# Mutating a nanobody against a short-chain dehydrogenase

The target is a short-chain dehydrogenase from Thermoproteaceae.

Target sequence: MGRVALVTGASSGLGKGLARELAVKGYDLVLVGRRREALEELAGELKGKYNVDAWAIDQDLSDLGKVSELVGKVKNLGVKVNVLVNNAGMGIYGPLSELNETDIVRVVNLNYIAPILLIKGFLGDLAGERGCVVNVTSLAAHIPVPWFGIYTSTKAALANITDALRIELKPLGIRVIGVYPGYMRTNFHNNTIVSSTALRARGSPMGPVMGIL

Starting nanobody (both chains are numbered sequentially): EVQLQASGGGLVQAGGSLRLSCAASGRTGSLVAYAWFRQAPGKEREFVTAILWPDGSTSYTDSVKGRFTISRDNAKNTVYLEMNSLKPEDTAVYYCATPTAVDFDAIDAPDEYDYWGQGTQVTVSS

Structure prediction before any mutation:
């Protein structure tokens, strides 16, 4: 109560599920994504079902100027961010010669740079007794796959900075958690190791993370 | 450039089943996601389902969960939509679509999709 979680990519999928789990734990929510109507519907649900405050902010974080705007908008709410969930992500796949340069930049911005800028922008809020950063990465981050290299490189970079920041930010009282949603199966590697966790198979892939929070 | 050809529509009784296919062709193999959208007469095109390459993650609009299943055959570069327990409200033209890149938070937005197939009509009689 009085603790605020900010979730990016909150209007669908894993981010929407994370927002619900945080509301169950009594967090107020700042919901960030591209789809204002979907975010407002989720905010209404969270307020009605869990008696928490919730704010919807539509913002395209693949545009780095919009990341700075988001930090300002959240500060104008008068809230202090205690949990930052970097879940927004963008996929890209194909031969390098056929990928659009604009898409490559947007993928790097959204998957890698924006999480870092949000951590930096909310560092003062996160510093202290219970701040937490959750970065959603991918098991694919460790598997070089032809035609998928842009995406997997951004997730590998995010995984690496997550580990570095966990060490760096610990003296500030900030916990840093990497989440690795995996494949149930992949044709590229015939890799049964890339299976999702049992909890993901039951429809809540972030249950272990919510236990830590 | 990618060409998408949707097929398998038709007339079916309520409670029945249909299987739609979307075959992708062209020299560009950049298919990071496939989605199905539908458009009933006089309504906006609405998201039905998507499947993401390469992990096979799926998303469904609430009204079709448990009744529709999207799947992908990589060898044939074809996406399928198995539609079961069909209702008159499912009557629409069904479109498949694919983007060059996809923001996972906007997979249900038509503006995120660069290539669209011709529609296939599904009609569910009561």
């Amino acid at each position: 109560m009085g603790r605020v979680a900010l979730v990016t990519g909150a209007s669908s999928g894993l981010g929407k599920g994370l927002a619900r789990e945080l509301a169950v734990k009594g967090y107020d929510l700042v919901l960030v994504g591209r789809r204002r109507e979907a975010l407002e519907e989720l905010a209404g649900e969270l307020k009605g079902k869990y008696n928490v405050d919730a704010w919807a902010i539509d913002q395209d974080l693949s545009d780095l100027g919009k990341v700075s705007e988001l930090v300002g908008k959240v500060k104008n709410l008068g809230v202090k961010v205690n949990v930052l969930v970097n879940n927004a992500g963008m996929g890209i796949y194909g031969p390098l010669s056929e990928l659009n340069e604009t898409d490559i930049v947007r993928v790097v911005n959204l998957n890698y740079i924006a999480p870092i800028l949000l951590i930096k922008g909310f560092l003062g809020d996160l510093a202290g007794e219970r701040g937490c950063v959750v970065n959603v990465t991918s098991l694919a981050a460790h598997i070089p796959v032809p035609w998928f290299g842009i995406y997997t490189s951004t997730k590998a970079a995010l995984a690496n900075i997550t580990d570095a920041l966990r060490i760096e930010l610990k003296p500030l009282g900030i916990r840093v958690i990497g989440v690795y949603p995996g494949y149930m199966r992949t044709n590229f590697h015939n890799n049964t190791i890339v299976s999702s966790t049992a909890l993901r198979a039951r429809g809540s892939p972030m249950g272990p993370v919510m236990g830590i929070l | 450039e990618v060409q998408l050809q949707a097929s398998g529509g038709g007339l079916v009784q309520a409670g029945g089943s249909l299987r739609l296919s979307c075959a992708a062709s062209g020299r560009t193999g950049s298919l990071v996601a496939y989605a199905w959208f539908r458009q009933a007469p006089g309504k906006e095109r609405e998201f039905v389902t998507a499947i993401l390459w390469p992990d096979g993650s799926t998303s469904y609009t609430d009204s079709v969960k448990g009744r529709f299943t999207i799947s992908r055959d990589n060898a044939k570069n074809t996406v399928y939509l198995e539609m079961n327990s069909l209702k008159p409200e499912d009557t629409a033209v069904y479109y498949c679509a694919t983007p060059t890149a996809v923001d996972f938070d906007a997979i249900d937005a038509p503006d995120e999709y660069d290539y669209w197939g011709q529609g296939t009509q599904v009609t569910v009689s009561s």

All structures here are computer models, and all effects on binding are predicted from them rather than measured.

## V102I, D103Y, D108N and E112R

In the binder's CDR3, Val102 forms a backbone hydrogen bond with target Gly91. Asp103 and Glu112 form salt bridges with target Arg34, and Asp108 with target Arg35.

The predicted consequence of these mutations is greatly weakened binding. The variant cannot be placed reliably on the target. Removing three acids that face arginines, and making one positive, probably spoils the charge match.

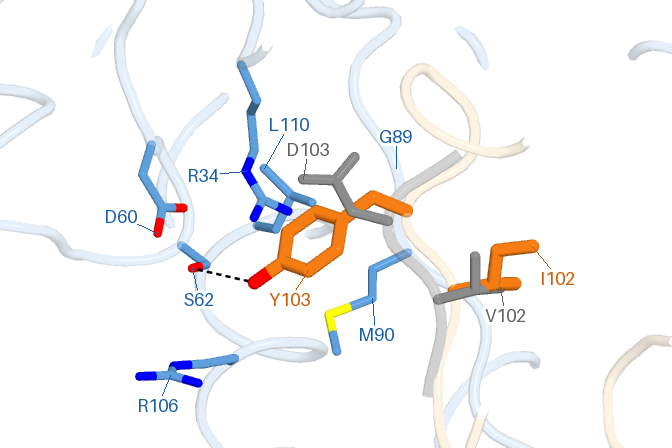
D103Y and V102I near target Arg34, Met90 and Leu110, with old side chains gray, new ones orange and target residues blue. Each close-up shows one of several predicted models, with close polar atoms joined by dashes; the text counts only contacts that most of the models share.

## S30D, W53F, S57T and D108A

Binder Ser30 (CDR1) grazes target Tyr93 and Gly94. In CDR2, Trp53 lies against Tyr93 and hydrogen-bonds to it, while Ser57 has no stable partner. Asp108 pairs with target Arg35.

Predicted binding is worse than the parent's. The binder shifts, Asp30 bonds to target Tyr93, and Phe53 moves to target Phe148. Ala108 cannot form a salt bridge, one of several possible costs.

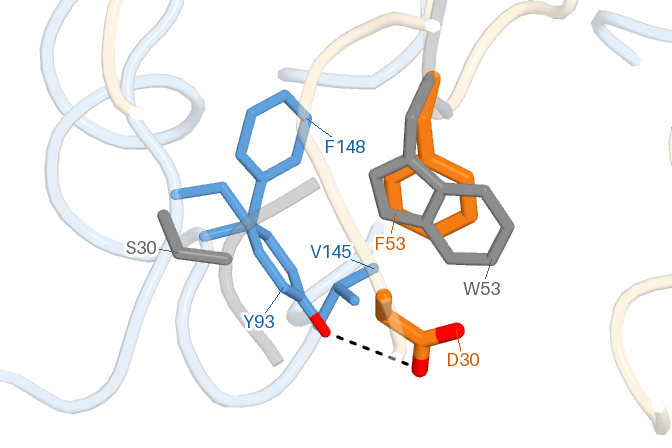
S30D and W53F near target Tyr93 and Phe148, with the parent overlaid on the new pose.

## S30D

Here only binder Ser30, at the edge of target Tyr93 and Gly94, changes.

The models suggest that S30D leaves affinity lower. Asp30 rests against Tyr93, but the binder shifts and loses hydrogen bonds from Trp53 to target Tyr93 and from Thr100 to target Asp103. An acid may be unwelcome so near target Glu98.

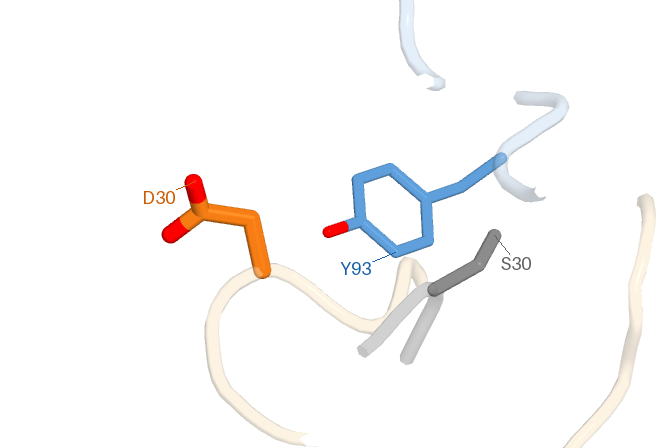
S30D beside target Tyr93, with the parent overlaid on the new pose.

## R27S

Binder Arg27, in CDR1, makes only slight contact with target Glu98.

Scoring places R27S below the parent in predicted binding. Ser27 finds no lasting partner, and the binder moves, losing the same Trp53 and Thr100 hydrogen bonds. A positive charge near Glu98 may help position CDR1.

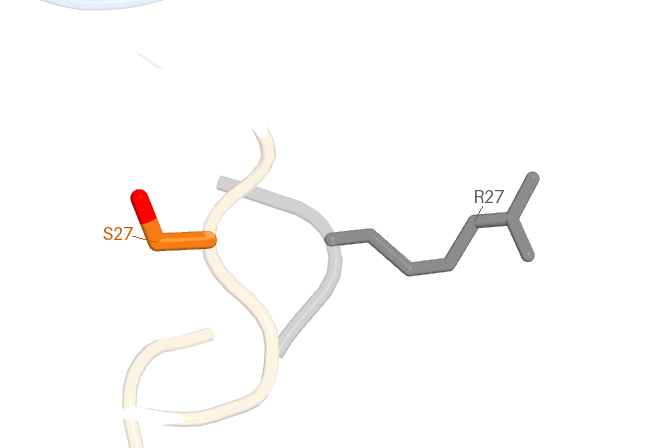
R27S, with the parent overlaid on the new pose and no target residue near enough to draw.

## A101G

The methyl group of binder Ala101, in CDR3, sits against target Ile92 and Asp103.

A101G is predicted to be highly detrimental to binding, and no dependable pose emerges. Glycine probably both empties a small packing site and loosens the loop.

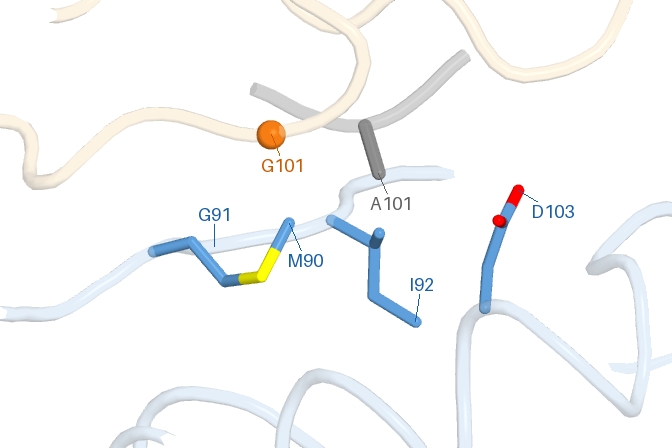
A101G near target Met90, Ile92 and Asp103.

## G29P, D55S, F104M and D105K

Binder Gly29 skims target Tyr93, Glu98 and Trp147, and Asp55 touches target Tyr183. Phe104 lies against target Gly89, Met90, Gly91 and Tyr151, with a backbone bond to Gly89. Asp105 hydrogen-bonds to target Ser11 and the Arg34 backbone.

The expected consequence is much weaker binding, with no trustworthy pose. D105K is a plausible culprit, since backbone NH groups suit a carboxylate better than a lysine, but it is not tested alone.

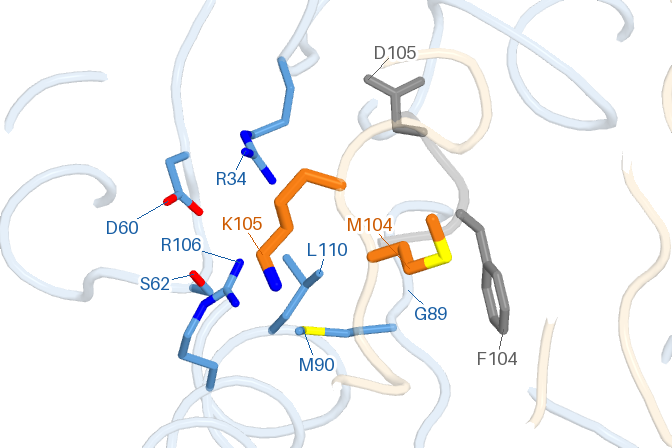
D105K and F104M overlaid on the parent's pose, near target Arg34, Gly89 and Met90.

## S57F

Binder Ser57, in CDR2, has no consistent contact with the target.

Modelled binding after S57F is worse than the parent's. Phe57 reaches target Pro181, but the binder shifts and Trp53 leaves target Tyr93 for Phe148. The new contact apparently does not repay that rearrangement.

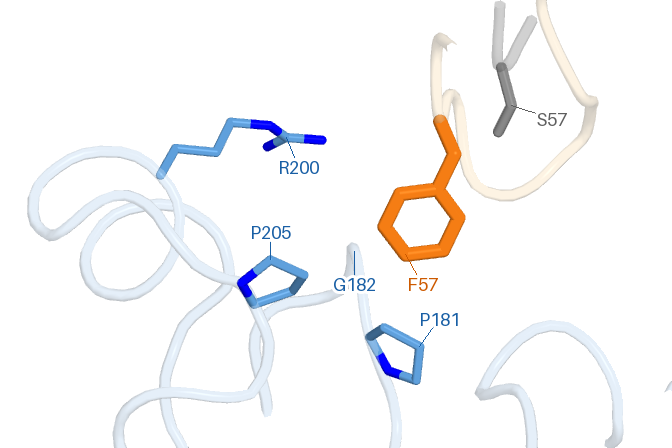
S57F near target Pro181 and Gly182.

## L52N, P54G, E112I and D114Q

Binder Pro54 rests on target Phe148 and Glu112 pairs with target Arg34. Leu52 and Asp114 have no regular partners.

These mutations appear to leave predicted affinity far lower, and the models settle on no pose. Losing a rigid proline and a salt bridge together could explain this.

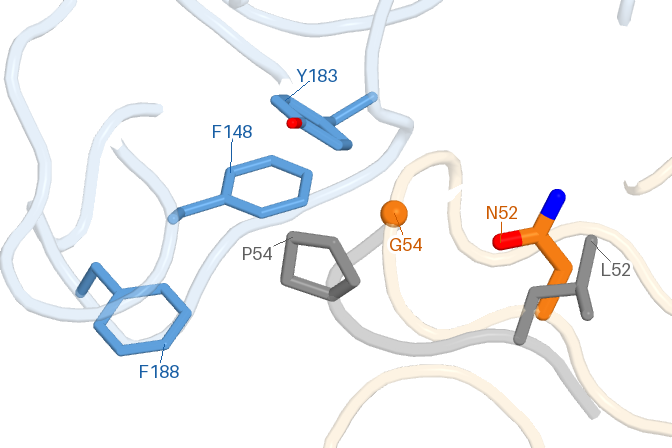
P54G and L52N overlaid on the parent's pose, near target Phe148 and Tyr183.

## E112P

This mutation addresses only binder Glu112, which forms a salt bridge with target Arg34.

Predicted binding places E112P below the parent. Pro112 makes no lasting contact, and binder Trp53 loses its hydrogen bond to target Tyr93. The salt bridge probably contributes, although proline may also distort CDR3.

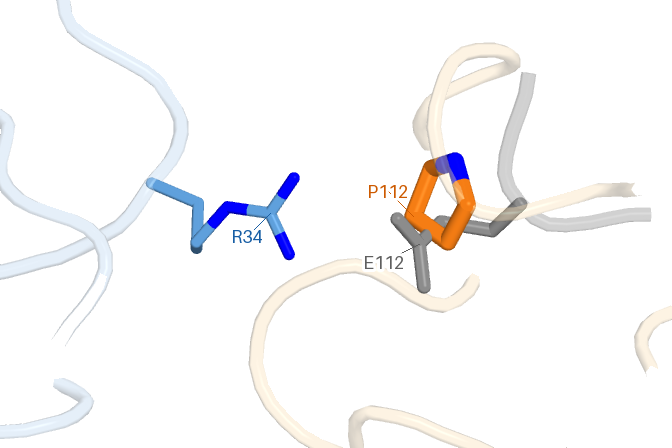
E112P beside target Arg34.

## V102G

Binder Val102 meets target Gly91 through a backbone hydrogen bond.

V102G is predicted to harm binding severely, leaving no credible pose. Glycine could make the same bond, so the likely loss is valine's branched side chain, which favors the extended backbone such pairing needs.

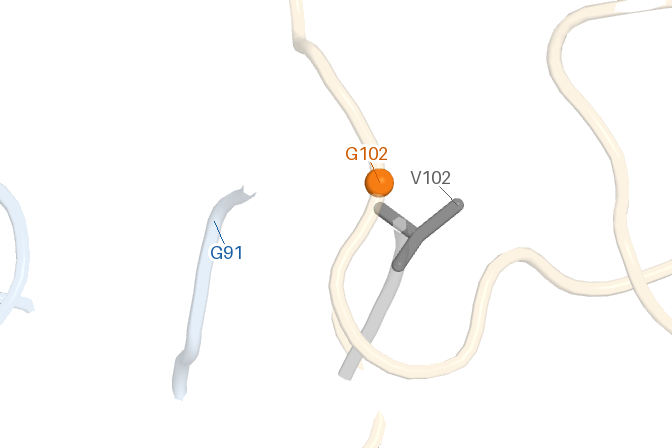
V102G beside target Gly91.

## T28Y, P54F, D103Y and A106W

Binder Thr28 touches target Glu98, and Pro54 touches target Phe148. Binder Asp103 pairs with target Arg34 but lies near the like-charged target Asp60. Ala106 brushes Arg34.

The computed consequence is weakened binding. Yet every new ring finds target partners: Tyr28 around Tyr93 and Trp147, Phe54 at Ala140 and Phe148, Tyr103 at Arg34, Ser62, Met90 and Leu110, and Trp106 at Arg34 and Arg35. The binder shifts, however, and Trp53 loses target Tyr93, so the combined bulk may compromise the fit.

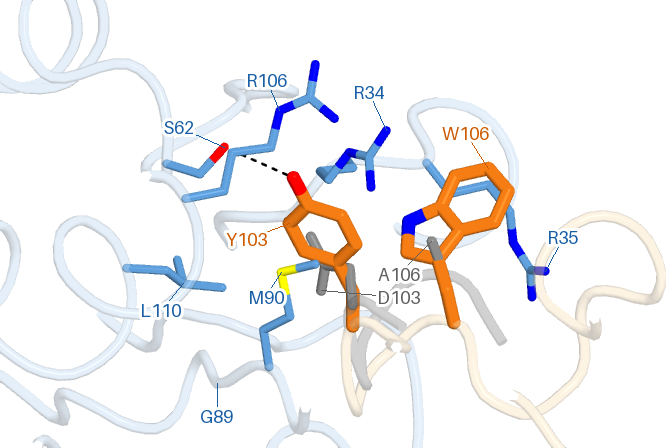
D103Y and A106W near target Arg34, Arg35, Met90 and Leu110.

## D55F

Binder Asp55, in CDR2, lies against target Tyr183 without a salt bridge.

Predicted binding after D55F is better than the parent's. Phe55 settles against target Ala140 and Phe148, and binder Ser30 gains contact with target Glu98. This nonpolar patch probably suits a ring better than a charge that must shed water. The variant becomes the parent.

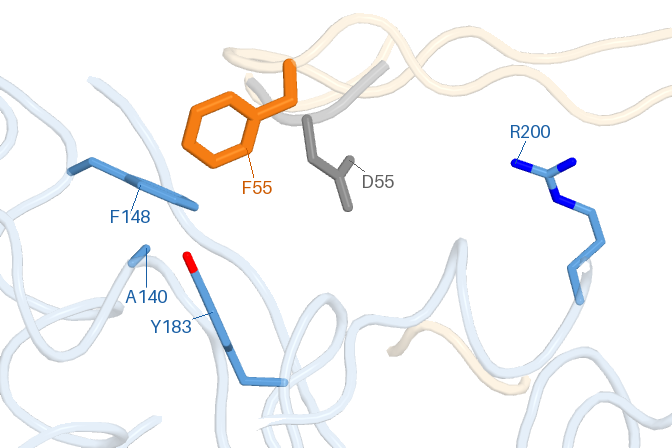
D55F near target Ala140, Phe148 and Tyr183.

## S30N

In the new parent, binder Ser30 touches target Glu98 and hydrogen-bonds to it.

It would seem that S30N leaves predicted affinity about where it was. Asn30 has no stable partner, suggesting that the hydrogen bond is worth little. The parent keeps Ser30.

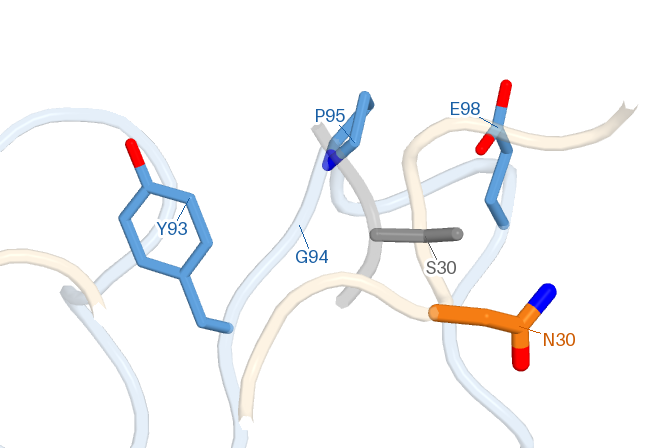
S30N near target Tyr93 and Glu98.

## G29A, P54L, D108E and A109E

Binder Gly29 lightly touches the target around Tyr93 and Trp147, and Pro54 rests on target Tyr93 and Phe148. Asp108 pairs with target Arg35, which Ala109 also touches.

Scoring predicts that this variant falls below the parent. Glu108 keeps the salt bridge, but Glu109 loses contact and Leu54 moves to target Tyr151. Binder Ala101 and Val102 also lose packing against target Met90 and Gly91, which may account for the decline.

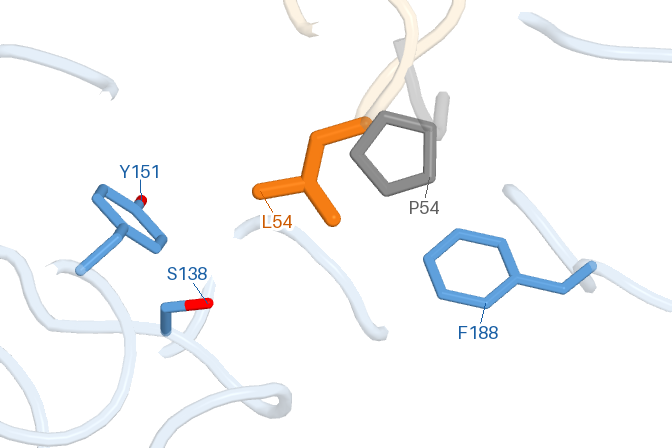
P54L near target Tyr151 and Phe188, with the parent overlaid on the new pose.

## R27K, T100N, A101V and D103W

Binder Arg27 now bonds to the backbone of target Glu98. Thr100 hydrogen-bonds to target Asp103, and Ala101 touches target Met90, Ile92 and Asp103. The binder's own Asp103 sits by target Arg34, Asp60 and Met90.

Together, these mutations are predicted to benefit binding. Lys27 and Asn100 keep only faint contacts, while Val101 retains alanine's partners. Trp103 spreads across target Arg34, Asp60, Ser62, Met90 and Leu110. Broader packing and relief of repulsion from Asp60 may outweigh the lost salt bridge, though no mutation can be credited alone. All four join Phe55 in the new parent.

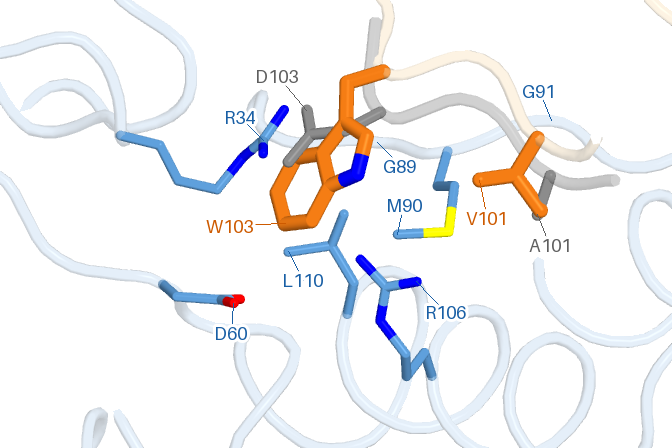
D103W and A101V near target Arg34, Asp60, Met90 and Leu110.

## P54S, F55D, V101L and W103S

Binder Pro54 and Phe55 cover target Tyr93, Ala140, Val145 and Phe148. Val101 lies against target Met90, Ile92 and Asp103, and Trp103 spans target Arg34 to Leu110.

The predicted consequence is sharply weakened binding. The binder shifts, Ser54 moves to target Tyr151, and Asp55 hardly reaches the target. Leu101 keeps its partners, but Ser103 offers only a hydrogen bond to target Arg34. Losing both aromatic rings is the likeliest cause.

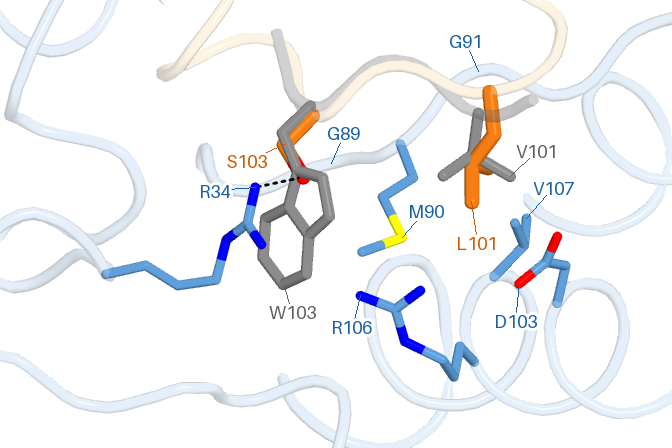
V101L and W103S near target Arg34, Met90 and Asp103.

## V102D, D105A, D108E and A109L

Binder Val102 pairs with target Gly91. Asp105 hydrogen-bonds to target Ser11, Ser12 and Arg35, and both Asp108 and Ala109 also meet Arg35.

Expected binding is far worse than the parent's, with no reliable pose. Glu108 kept its salt bridge earlier, so suspicion falls more on removing the Asp105 carboxylate and putting a charge at 102.

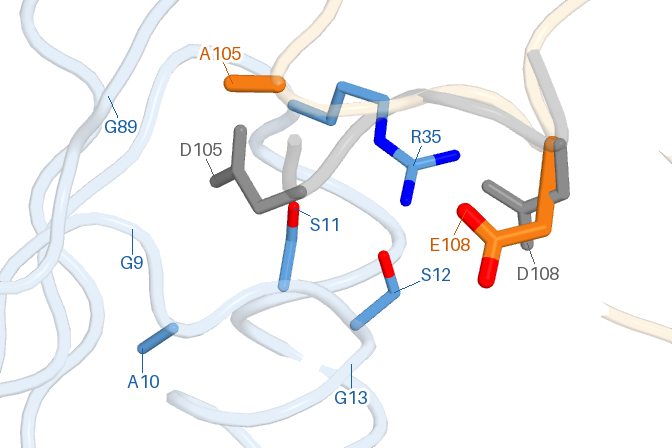
D105A and D108E overlaid on the parent's pose, near target Ser11, Ser12 and Arg35.

## K27P, G29F, S30Y and V101D

Binder Lys27, Gly29 and Ser30 only skirt the target, around Glu98, Trp147 and Tyr93. Val101 nestles against target Met90, Ile92 and Asp103.

The models suggest that these mutations leave affinity much lower, and they yield no convincing pose. Asp101 would face nonpolar residues and another acid, and the CDR1 changes may reshape that loop.

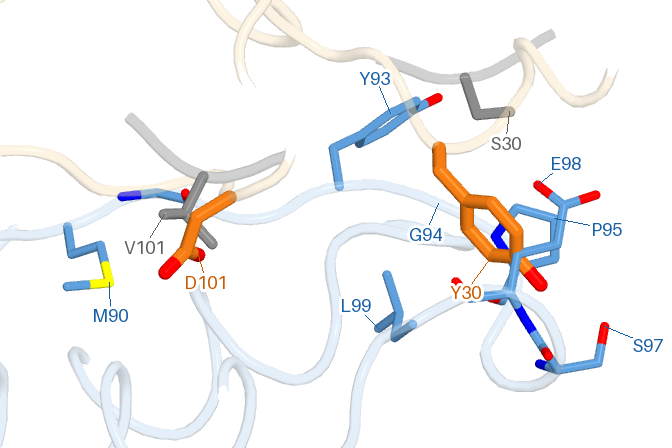
S30Y and V101D overlaid on the parent's pose, near target Met90, Tyr93 and Glu98.

## The resulting nanobody

The best design carries R27K, D55F, T100N, A101V and D103W. It is predicted to bind better than the starting nanobody, with a moderately confident interface.

Final sequence: EVQLQASGGGLVQAGGSLRLSCAASGKTGSLVAYAWFRQAPGKEREFVTAILWPFGSTSYTDSVKGRFTISRDNAKNTVYLEMNSLKPEDTAVYYCATPNVVWFDAIDAPDEYDYWGQGTQVTVSS

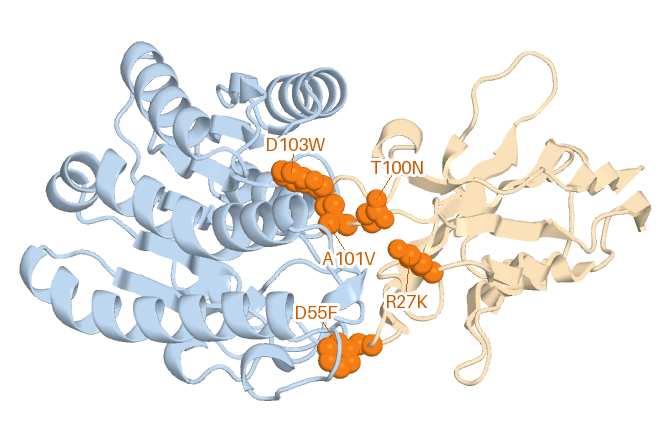
The final complex, with the target pale blue, the binder pale orange and the mutated side chains as orange spheres.

## What this target wants

The predictions favor a CDR3 that lies along target Gly89 to Ile92, held by backbone hydrogen bonds from binder Val102 and Phe104. They favor a small nonpolar side chain at binder position 101 and tryptophan at 103, although those two arrive only in combination. Acids suit binder positions 105, 108 and 112, where they face the target's Ser11 loop, Arg35 and Arg34 respectively.

In CDR2, the models favor Trp53 and Pro54 against target Tyr93, and phenylalanine at 55 against target Ala140, Val145 and Phe148. D55F is the only gain traced to a single mutation.

The predictions argue against glycine at binder positions 101 or 102, aspartate at 30, serine at 27, proline at 112 and stripping the CDR3 acids together. They also disfavor added bulk, such as Phe57, that gains contacts while pulling binder Trp53 away from target Tyr93.